Client: My target is a YlxR domain-containing protein from Nitratifractor, possibly just one domain of it: MPVKKYPIRMCIACRNREPQHTLIRIQFESGQVMPYRGFGRSSYICRSCSQDSKRIKQLSKRFRIQEDVLVKLLKECTTDG

My starting antibody Fv is: VH: QVQLQHSGGGLEQPGGSLRISCAASGFTVKDSDMSWVRQAPGKGLQWVSTIGSYGGTTHYADSVRGRFTVSRDTSKNMVYLQMNSLRVEDTALYYCVKHYRYNDFWGQGTLVTVSS VL: DIQMTQSPATLSVSPGETVTLSCRASQSVEDNLAWYRHKAGQAPMILVSGASNRASGAPARFSGSGYGTEFTLTITSLQSEDFAVYYCLQQESLLFTFGQGTKVEVK

Predicted structure:
């Protein structure tokens, strides 16, 4: 059987592993969370965690960012076209 | 329209200093990942330095670390490369590059010649 | 630093042929790999970024693939403007590295 065609990444919130294209891709620079810039090292959050209020609270503390700002950032990363 | 206009190239002696500049229009350098890339005569492309969009982190190729400094002036919308302790092997056409997601924009380059 | 090795060094081909260029990284760069075409007297042109995303403005005959350490650029039906030098660039961090280039020349 063929090996997986695409990379598997771990969600930094729940630690579940999924194919990279199913995850929300973000980056950090100088301690600030940001949407993926199109290159460079990334971190990943699964869609379930991005919609879970408990996980959002935990992530907002970890990233030192307001919850509403984080929710908006993650929604921007998942909006089609 | 994104435009990158170079200035400051020229002739220097080994051990000398030179600052080259890249004037940006159509975007703000403060919010941009910007690089310097060079090509010596008859050689391939060589990345030199990058200044990052967030926090202004700077990165250098080993061959220039400690001698070159990348910086920007957000009020003038300029990116600079300060080149100190110049060597003959620093002779090249230097490009300013704006990175943007899955694309980029290149200036036409400015020639720096280091010779006795 | 991450070293990038391109192969072949030179490729002699005829117009209309399909070619594949290779790029290998000394360590994983994930999908952070770009391809450039560099024609003499012009600034380099980005063709592909993120390993497989064709850049806007790049002709459809260019396609990229790969992940981790092994990457390819495929050019279908070579045109006259495709006889040039091709570079891969790793962008895994803000510390970039070009490969040494592959020259594609007319047979």
């Amino acid at each position: 059987m063929p090996v997986k065609k695409y990379p598997i990444r771990m969600c930094i919130a729940c630690r579940n592993r999924e194919p990279q294209h199913t995850l929300i891709r973000i980056q950090f620079e100088s301690g600030q969370v940001m949407p993926y810039r199109g290159f460079g090292r990334s971190s990943y959050i699964c869609r379930s965690c991005s919609q879970d209020s408990k996980r959002i609270k935990q992530l907002s503390k970890r990233f030192r960012i307001q919850e509403d700002v984080l929710v908006k950032l993650l929604k921007e990363c998942t909006t089609d076209g | 329209q994104v435009q990158l206009q170079h200035s400051g190239g020229g002739l220097e002696q080994p051990g000398g200093s030179l600052r080259i500049s890249c004037a940006a229009s159509g975007f703000t350098v403060k919010d941009s990942d910007m690089s310097w890339v060079r090509q010596a005569p008859g050689k391939g492309l060589q990345w030199v330095s990058t200044i990052g969009s967030y926090g202004g982190t700077t990165h250098y190729a080993d061959s220039v670390r400690g001698r070159f400094t990348v910086s920007r002036d957000t009020s003038k919308n300029m990116v600079y490369l300060q080149m100190n302790s110049l060597r003959v092997e620093d002779t090249a056409l230097y490009y300013c590059v704006k990175h943007y997601r899955y694309n980029d924009f290149w200036g036409q380059g400015t020639l720096v010649t280091v010779s006795s | 630093d991450i070293q990038m090795t391109q192969s072949p060094a030179t490729l002699s081909v005829s117009p209309g042929e399909t070619v594949t260029l290779s790029c290998r990284a000394s360590q994983s760069v994930e999908d952070n790999l770009a391809w450039y075409r560099h024609k003499a007297g012009q600034a380099p042109m980005i063709l592909v970024s993120g390993a497989s995303n064709r850049a806007s403005g790049a002709p459809a005959r260019f396609s990229g693939s790969g992940y981790g350490t092994e990457f390819t650029l495929t050019i279908t039906s070579l045109q006259s403007e495709d006889f040039a030098v091709y570079y891969c660039l790793q962008q895994e961090s803000l510390l970039f590295t070009f490969g040494q280039g592959t020259k594609v020349e007319v047979k």

How does it sit?

Consultant: Every structure and outcome here comes from computer prediction, not measurement. Numbering runs sequentially along each chain. Heavy D33 and H99 and light N32, Q91, L94 and F96 surround the target's loop residue F39. Heavy D33, light D31 and light E92 form salt bridges with target R37, R25 and R41, respectively.

Client: What does the opening round do, with heavy S53→M and light D31→R?

Consultant: S53 grazes target E29 and R37, while D31 hydrogen-bonds to Q20 besides pairing with R25. Predicted binding is reduced, and no reliable pose emerges. Placing arginine opposite R25 probably turns attraction into repulsion, though the methionine may contribute.

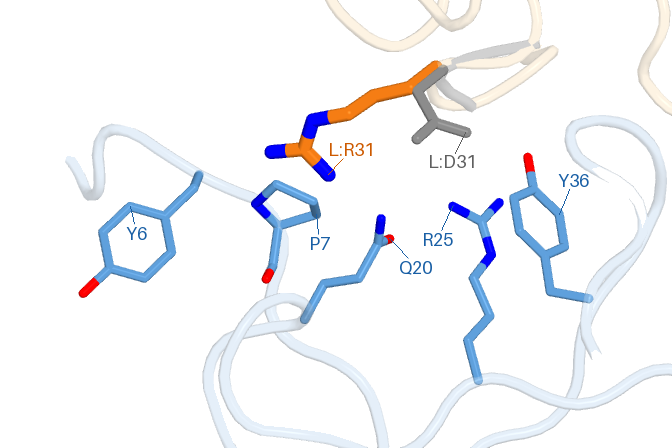
Light D31→R, overlaid on the earlier pose near target Q20, R25 and Y36, with the old side chain gray, the new orange and target residues blue. Dashes in these pictures mark polar contacts in a single prediction; the text follows the consensus of the predictions, so the two can differ.

Client: What about heavy Y54→N with light S93→R?

Consultant: Y54, in CDR-H2, rests against target E29 and M34; S93 brushes G40. The pair reduces predicted binding and leaves the placement uncertain. Lost aromatic surface or added positive charge near an arginine-rich loop could be responsible.

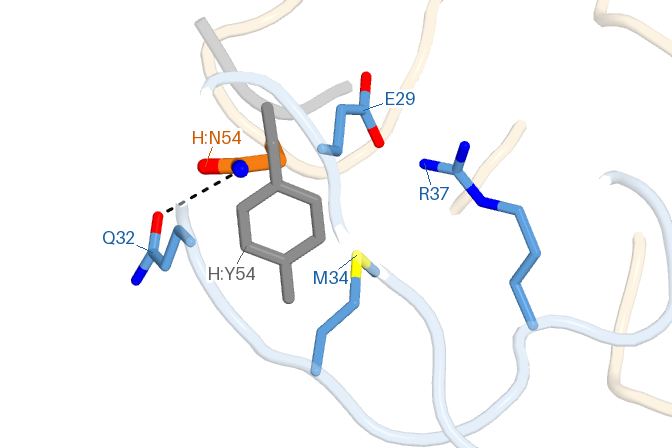
Heavy Y54→N beside target E29, Q32 and M34.

Client: And heavy S53→T with light E92→F?

Consultant: S53 is marginal, whereas E92 holds target R41 through both charge and backbone. Predicted binding is essentially unchanged. T53 makes no steady contact, and F92 lies against R41 without either bond. Aromatic packing may compensate.

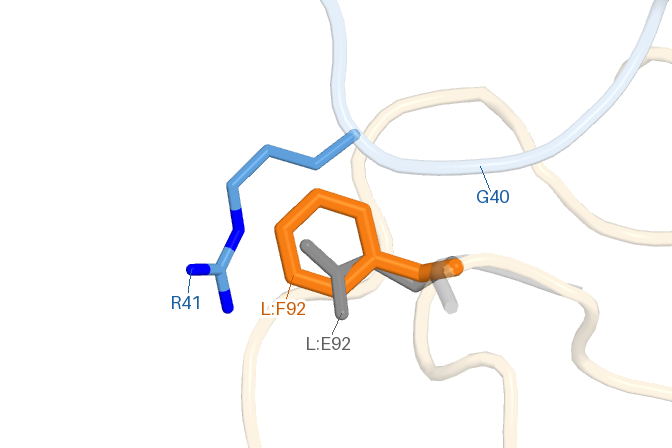
Light E92→F beside target G40 and R41.

Client: How do heavy G52→L and light Q91→K fare?

Consultant: G52 has no lasting contact; Q91, in CDR-L3, touches target F39 and bonds backbone to backbone with G40. Predicted binding is greatly improved, making this the current lead. L52 reaches F39, while K91 keeps the old contacts and hydrogen-bonds to G38's backbone. Heavy R101 also gains a salt bridge to target E76, and heavy Y102 a hydrogen bond to R25. A snugger enclosure of the loop is plausible, but neither mutation can take sole credit.

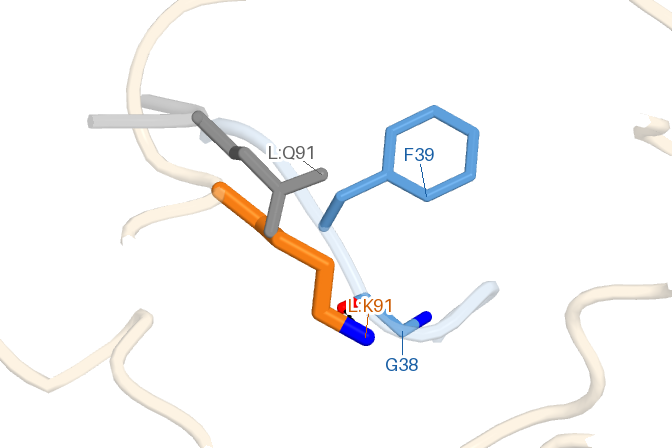
Light Q91→K beside target G38 and F39.

Client: From that lead, what about heavy D33→L and light D31→G?

Consultant: D33 pairs with target R37 and touches F39; D31 engages Q20 and R25. Predicted binding is sharply reduced, with no dependable pose. Removing both acids probably costs too much attraction to this basic surface.

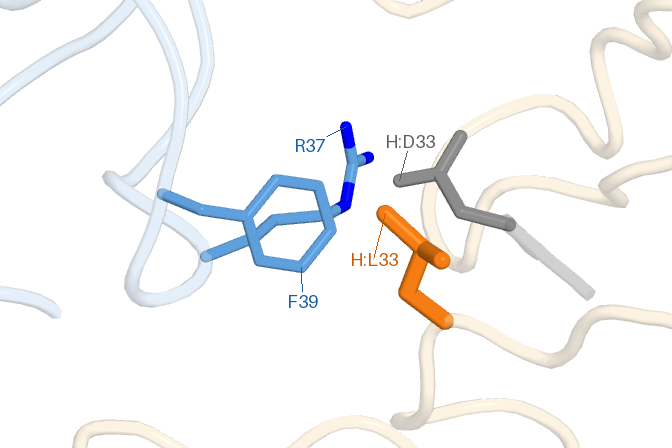
Heavy D33→L near target R37 and F39.

Client: What happens with heavy Y54→T and heavy Y102→F?

Consultant: Y54 now covers target E29, Q32 and M34, while Y102 bonds to R25 and leans on Y36. Here predicted binding is reduced. T54 reaches only E29, F102 keeps only Y36, and light E92's salt bridge disappears. The missing hydroxyl at 102 may matter, although the smaller residue at 54 confounds that.

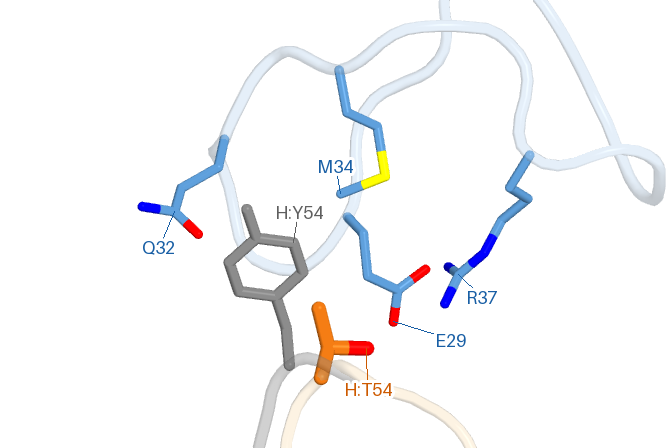
Heavy Y54→T beside target E29, Q32 and M34.

Client: And heavy Y102→W with light S52→L?

Consultant: Y102 contacts target R25 and Y36; S52, in CDR-L2, holds nothing steadily. This variant has reduced predicted binding. W102 lies against both partners without the hydrogen bond, light L52 meets target Y6, and light E92 again loses its bridge. Extra packing seemingly cannot replace those polar links.

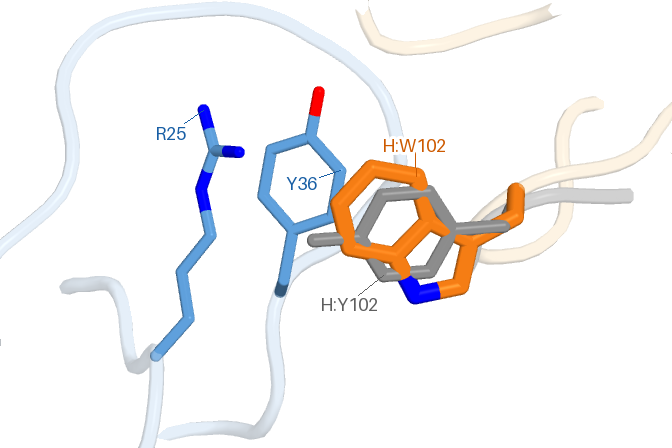
Heavy Y102→W beside target R25 and Y36.

Client: How about heavy R101→L with light S52→A?

Consultant: R101, in CDR-H3, touches target P35, pairs with E76 and makes backbone bonds with R37 and G38; S52 is unengaged. Predicted binding stays about level. L101 settles against Y36, A52 remains unengaged, and the heavy Y102–R25 and light K91–G38 bonds go. Arginine appears dispensable here, perhaps because leucine supplies packing instead.

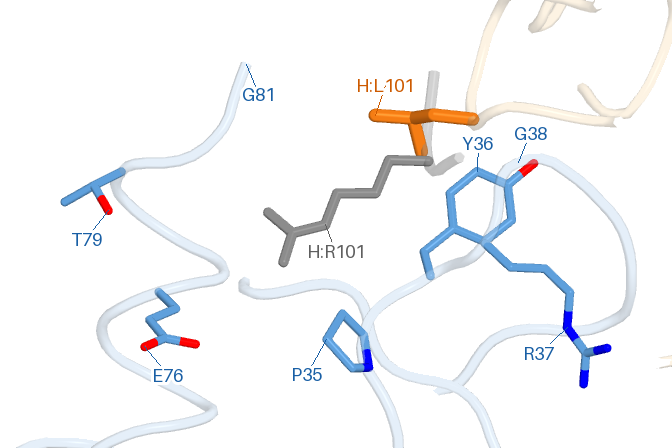
Heavy R101→L near target P35, Y36, R37 and E76.

Client: What comes of heavy D33→Q and light N32→Y?

Consultant: D33 contacts target R37 and F39. N32, in CDR-L1, touches F39 and hydrogen-bonds to Y36 and G40's backbone. A large reduction in predicted binding follows, and the model cannot place the antibody confidently. Tyrosine may crowd a site suited to a small polar residue, while glutamine removes a charge.

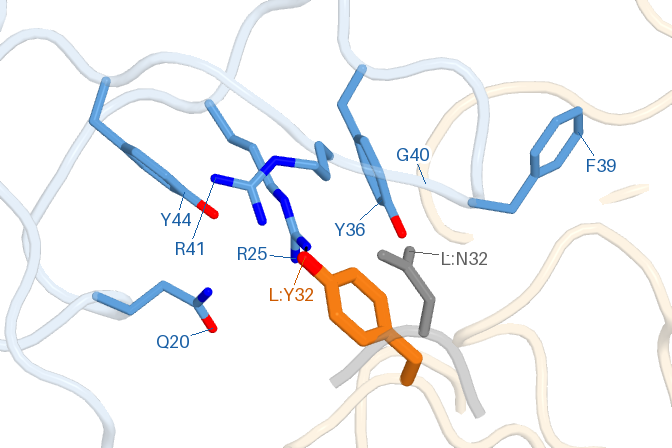
Light N32→Y near target Y36, F39 and G40.

Client: And heavy S53→Q with heavy Y54→V?

Consultant: S53 skims target R37, and Y54 spans E29, Q32 and M34. Predicted binding hardly moves. Q53 brushes Q32, V54 retains only E29, and heavy D33's salt bridge is lost. The contacts don't explain this tolerance, but tyrosine is apparently not essential.

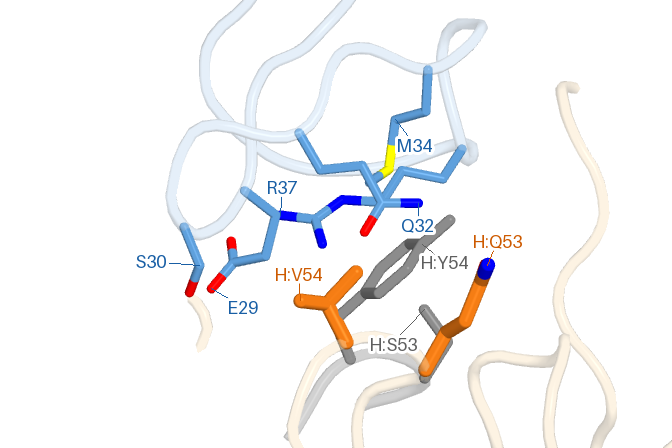
Heavy Y54→V and S53→Q near target E29, Q32, M34 and R37.

Client: What about heavy Y54→R with light L94→P?

Consultant: Y54 covers that same strand patch, and L94 flanks target F39. Together they reduce predicted binding. R54 still reaches E29 and M34, and light Y67 picks up K5, but P94 loses steady contact. Opening one wall around F39 is a likely cost, though not isolated.

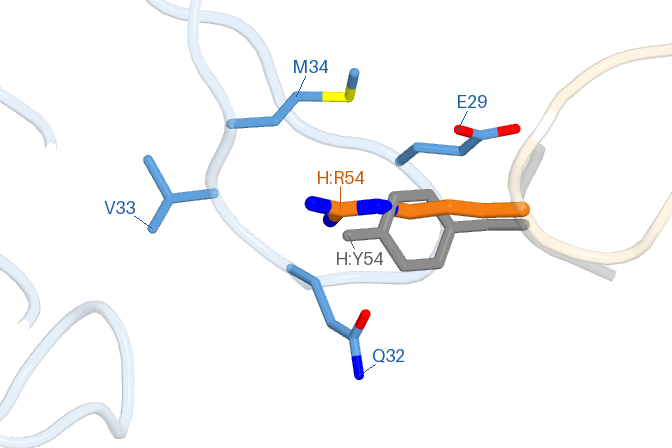
Heavy Y54→R beside target E29, Q32 and M34.

Client: Suppose heavy R101→L comes with light F96→E?

Consultant: R101 engages target P35, R37, G38 and E76; F96 sits against F39. Predicted binding is greatly reduced, without a trustworthy pose. Since R101→L was tolerated earlier, suspicion falls on F96→E, which would put a charge against a hydrophobic ring.

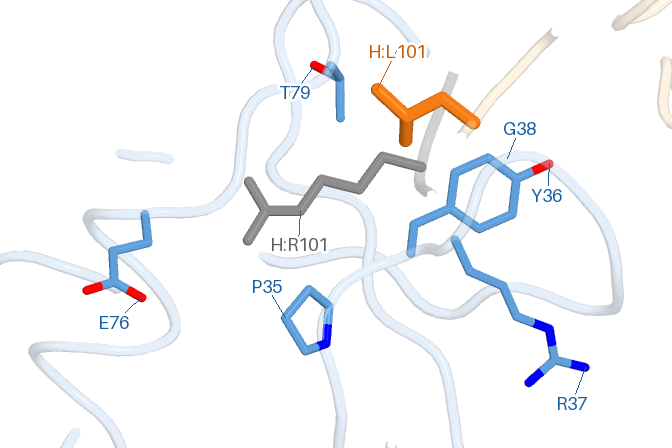
Heavy R101→L near target P35, R37, G38 and E76.

Client: And heavy R101→K with light F96→L?

Consultant: These replace the same loop and E76 contacts, and the ring against target F39. The reduction in predicted binding is large. K101 keeps only the backbone bond to R37, while L96 and light N32 both lose F39. Hydrophobicity alone may not suffice at 96, though lysine could share the blame.

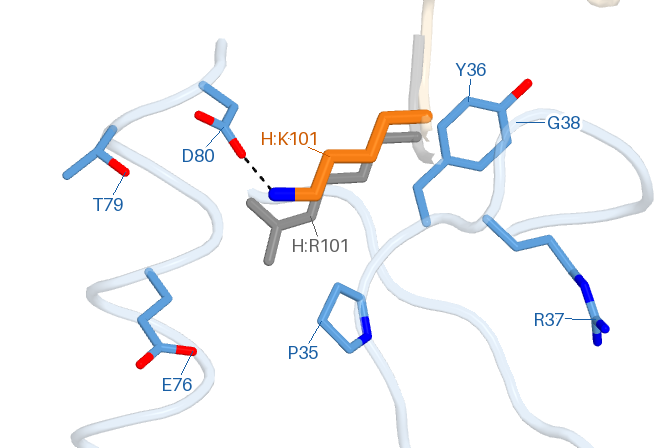
Heavy R101→K near target P35, R37, G38 and E76.

Client: What do heavy Y100→E and light E30→S do?

Consultant: Y100 lightly contacts target R37 and E76, and E30 forms a salt bridge with R9. Predicted binding is improved, so this becomes the current lead. E100 grazes R37 and G38, and S30 only brushes R9. Heavy R101 gains packing with Y36 and R37 and a bond to Y36's backbone, while heavy D33's bridge and heavy H99's contact with F39 vanish. CDR-H3 may seat better, but the mutated residues' own contacts don't explain the gain.

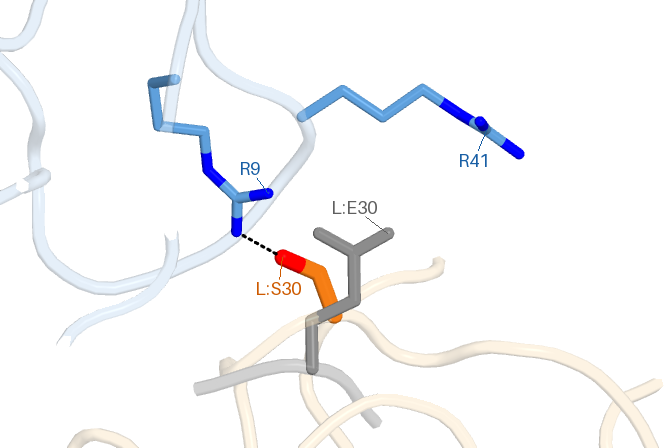
Light E30→S near target R9 and R41.

Client: How about heavy S53→A with heavy N103→D?

Consultant: Neither original residue steadily touches the target in this lead. Predicted binding is effectively unchanged. The replacements make no lasting contact either, which probably explains it.

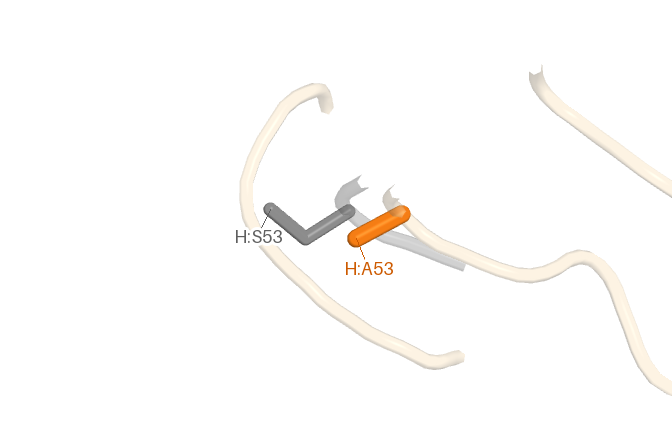
Heavy S53→A, with no target residue close enough to draw.

Client: Which design comes out best overall?

Consultant: The one carrying heavy G52→L and Y100→E with light E30→S and Q91→K: VH: QVQLQHSGGGLEQPGGSLRISCAASGFTVKDSDMSWVRQAPGKGLQWVSTILSYGGTTHYADSVRGRFTVSRDTSKNMVYLQMNSLRVEDTALYYCVKHERYNDFWGQGTLVTVSS VL: DIQMTQSPATLSVSPGETVTLSCRASQSVSDNLAWYRHKAGQAPMILVSGASNRASGAPARFSGSGYGTEFTLTITSLQSEDFAVYYCLQKESLLFTFGQGTKVEVK

Its predicted binding is greatly improved over the start, and the modelled interface is moderately confident.

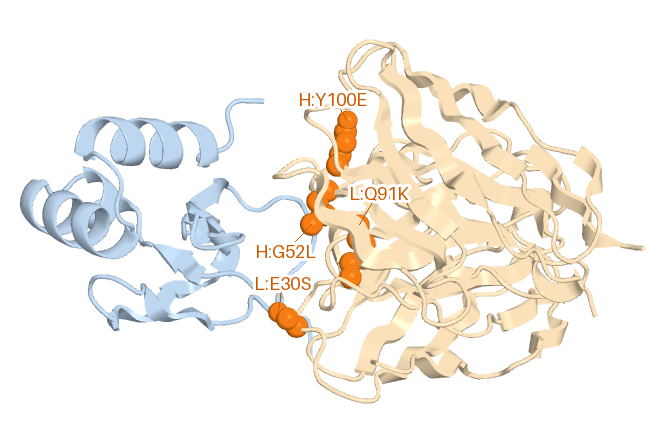
The final complex, with the target pale blue, the binder pale orange and side chains differing from the start as orange spheres.

Client: So what does this target want from a binder?

Consultant: The predictions favor enclosing target F39, using hydrophobic heavy L52 and light L94, aromatic light F96, and neighboring heavy D33 and light K91. They favor hydrogen-bonding partners for the surrounding loop, particularly a small polar residue at light 32, and an acid at light 31 facing Q20 and R25. At the edges, light Y67 meets P7 and R9, and heavy Y54 covers E29, Q32 and M34.

Heavy 53, heavy 101 and light 92 tolerate some substitutions, and not every salt bridge needs keeping. Because the mutations come in pairs, individual assignments remain inferences. Still, the predictions argue against removing the acid at light 31 or heavy 33, enlarging light 32, dropping heavy Y102's hydroxyl, or shrinking or charging light L94 and F96 where they meet F39.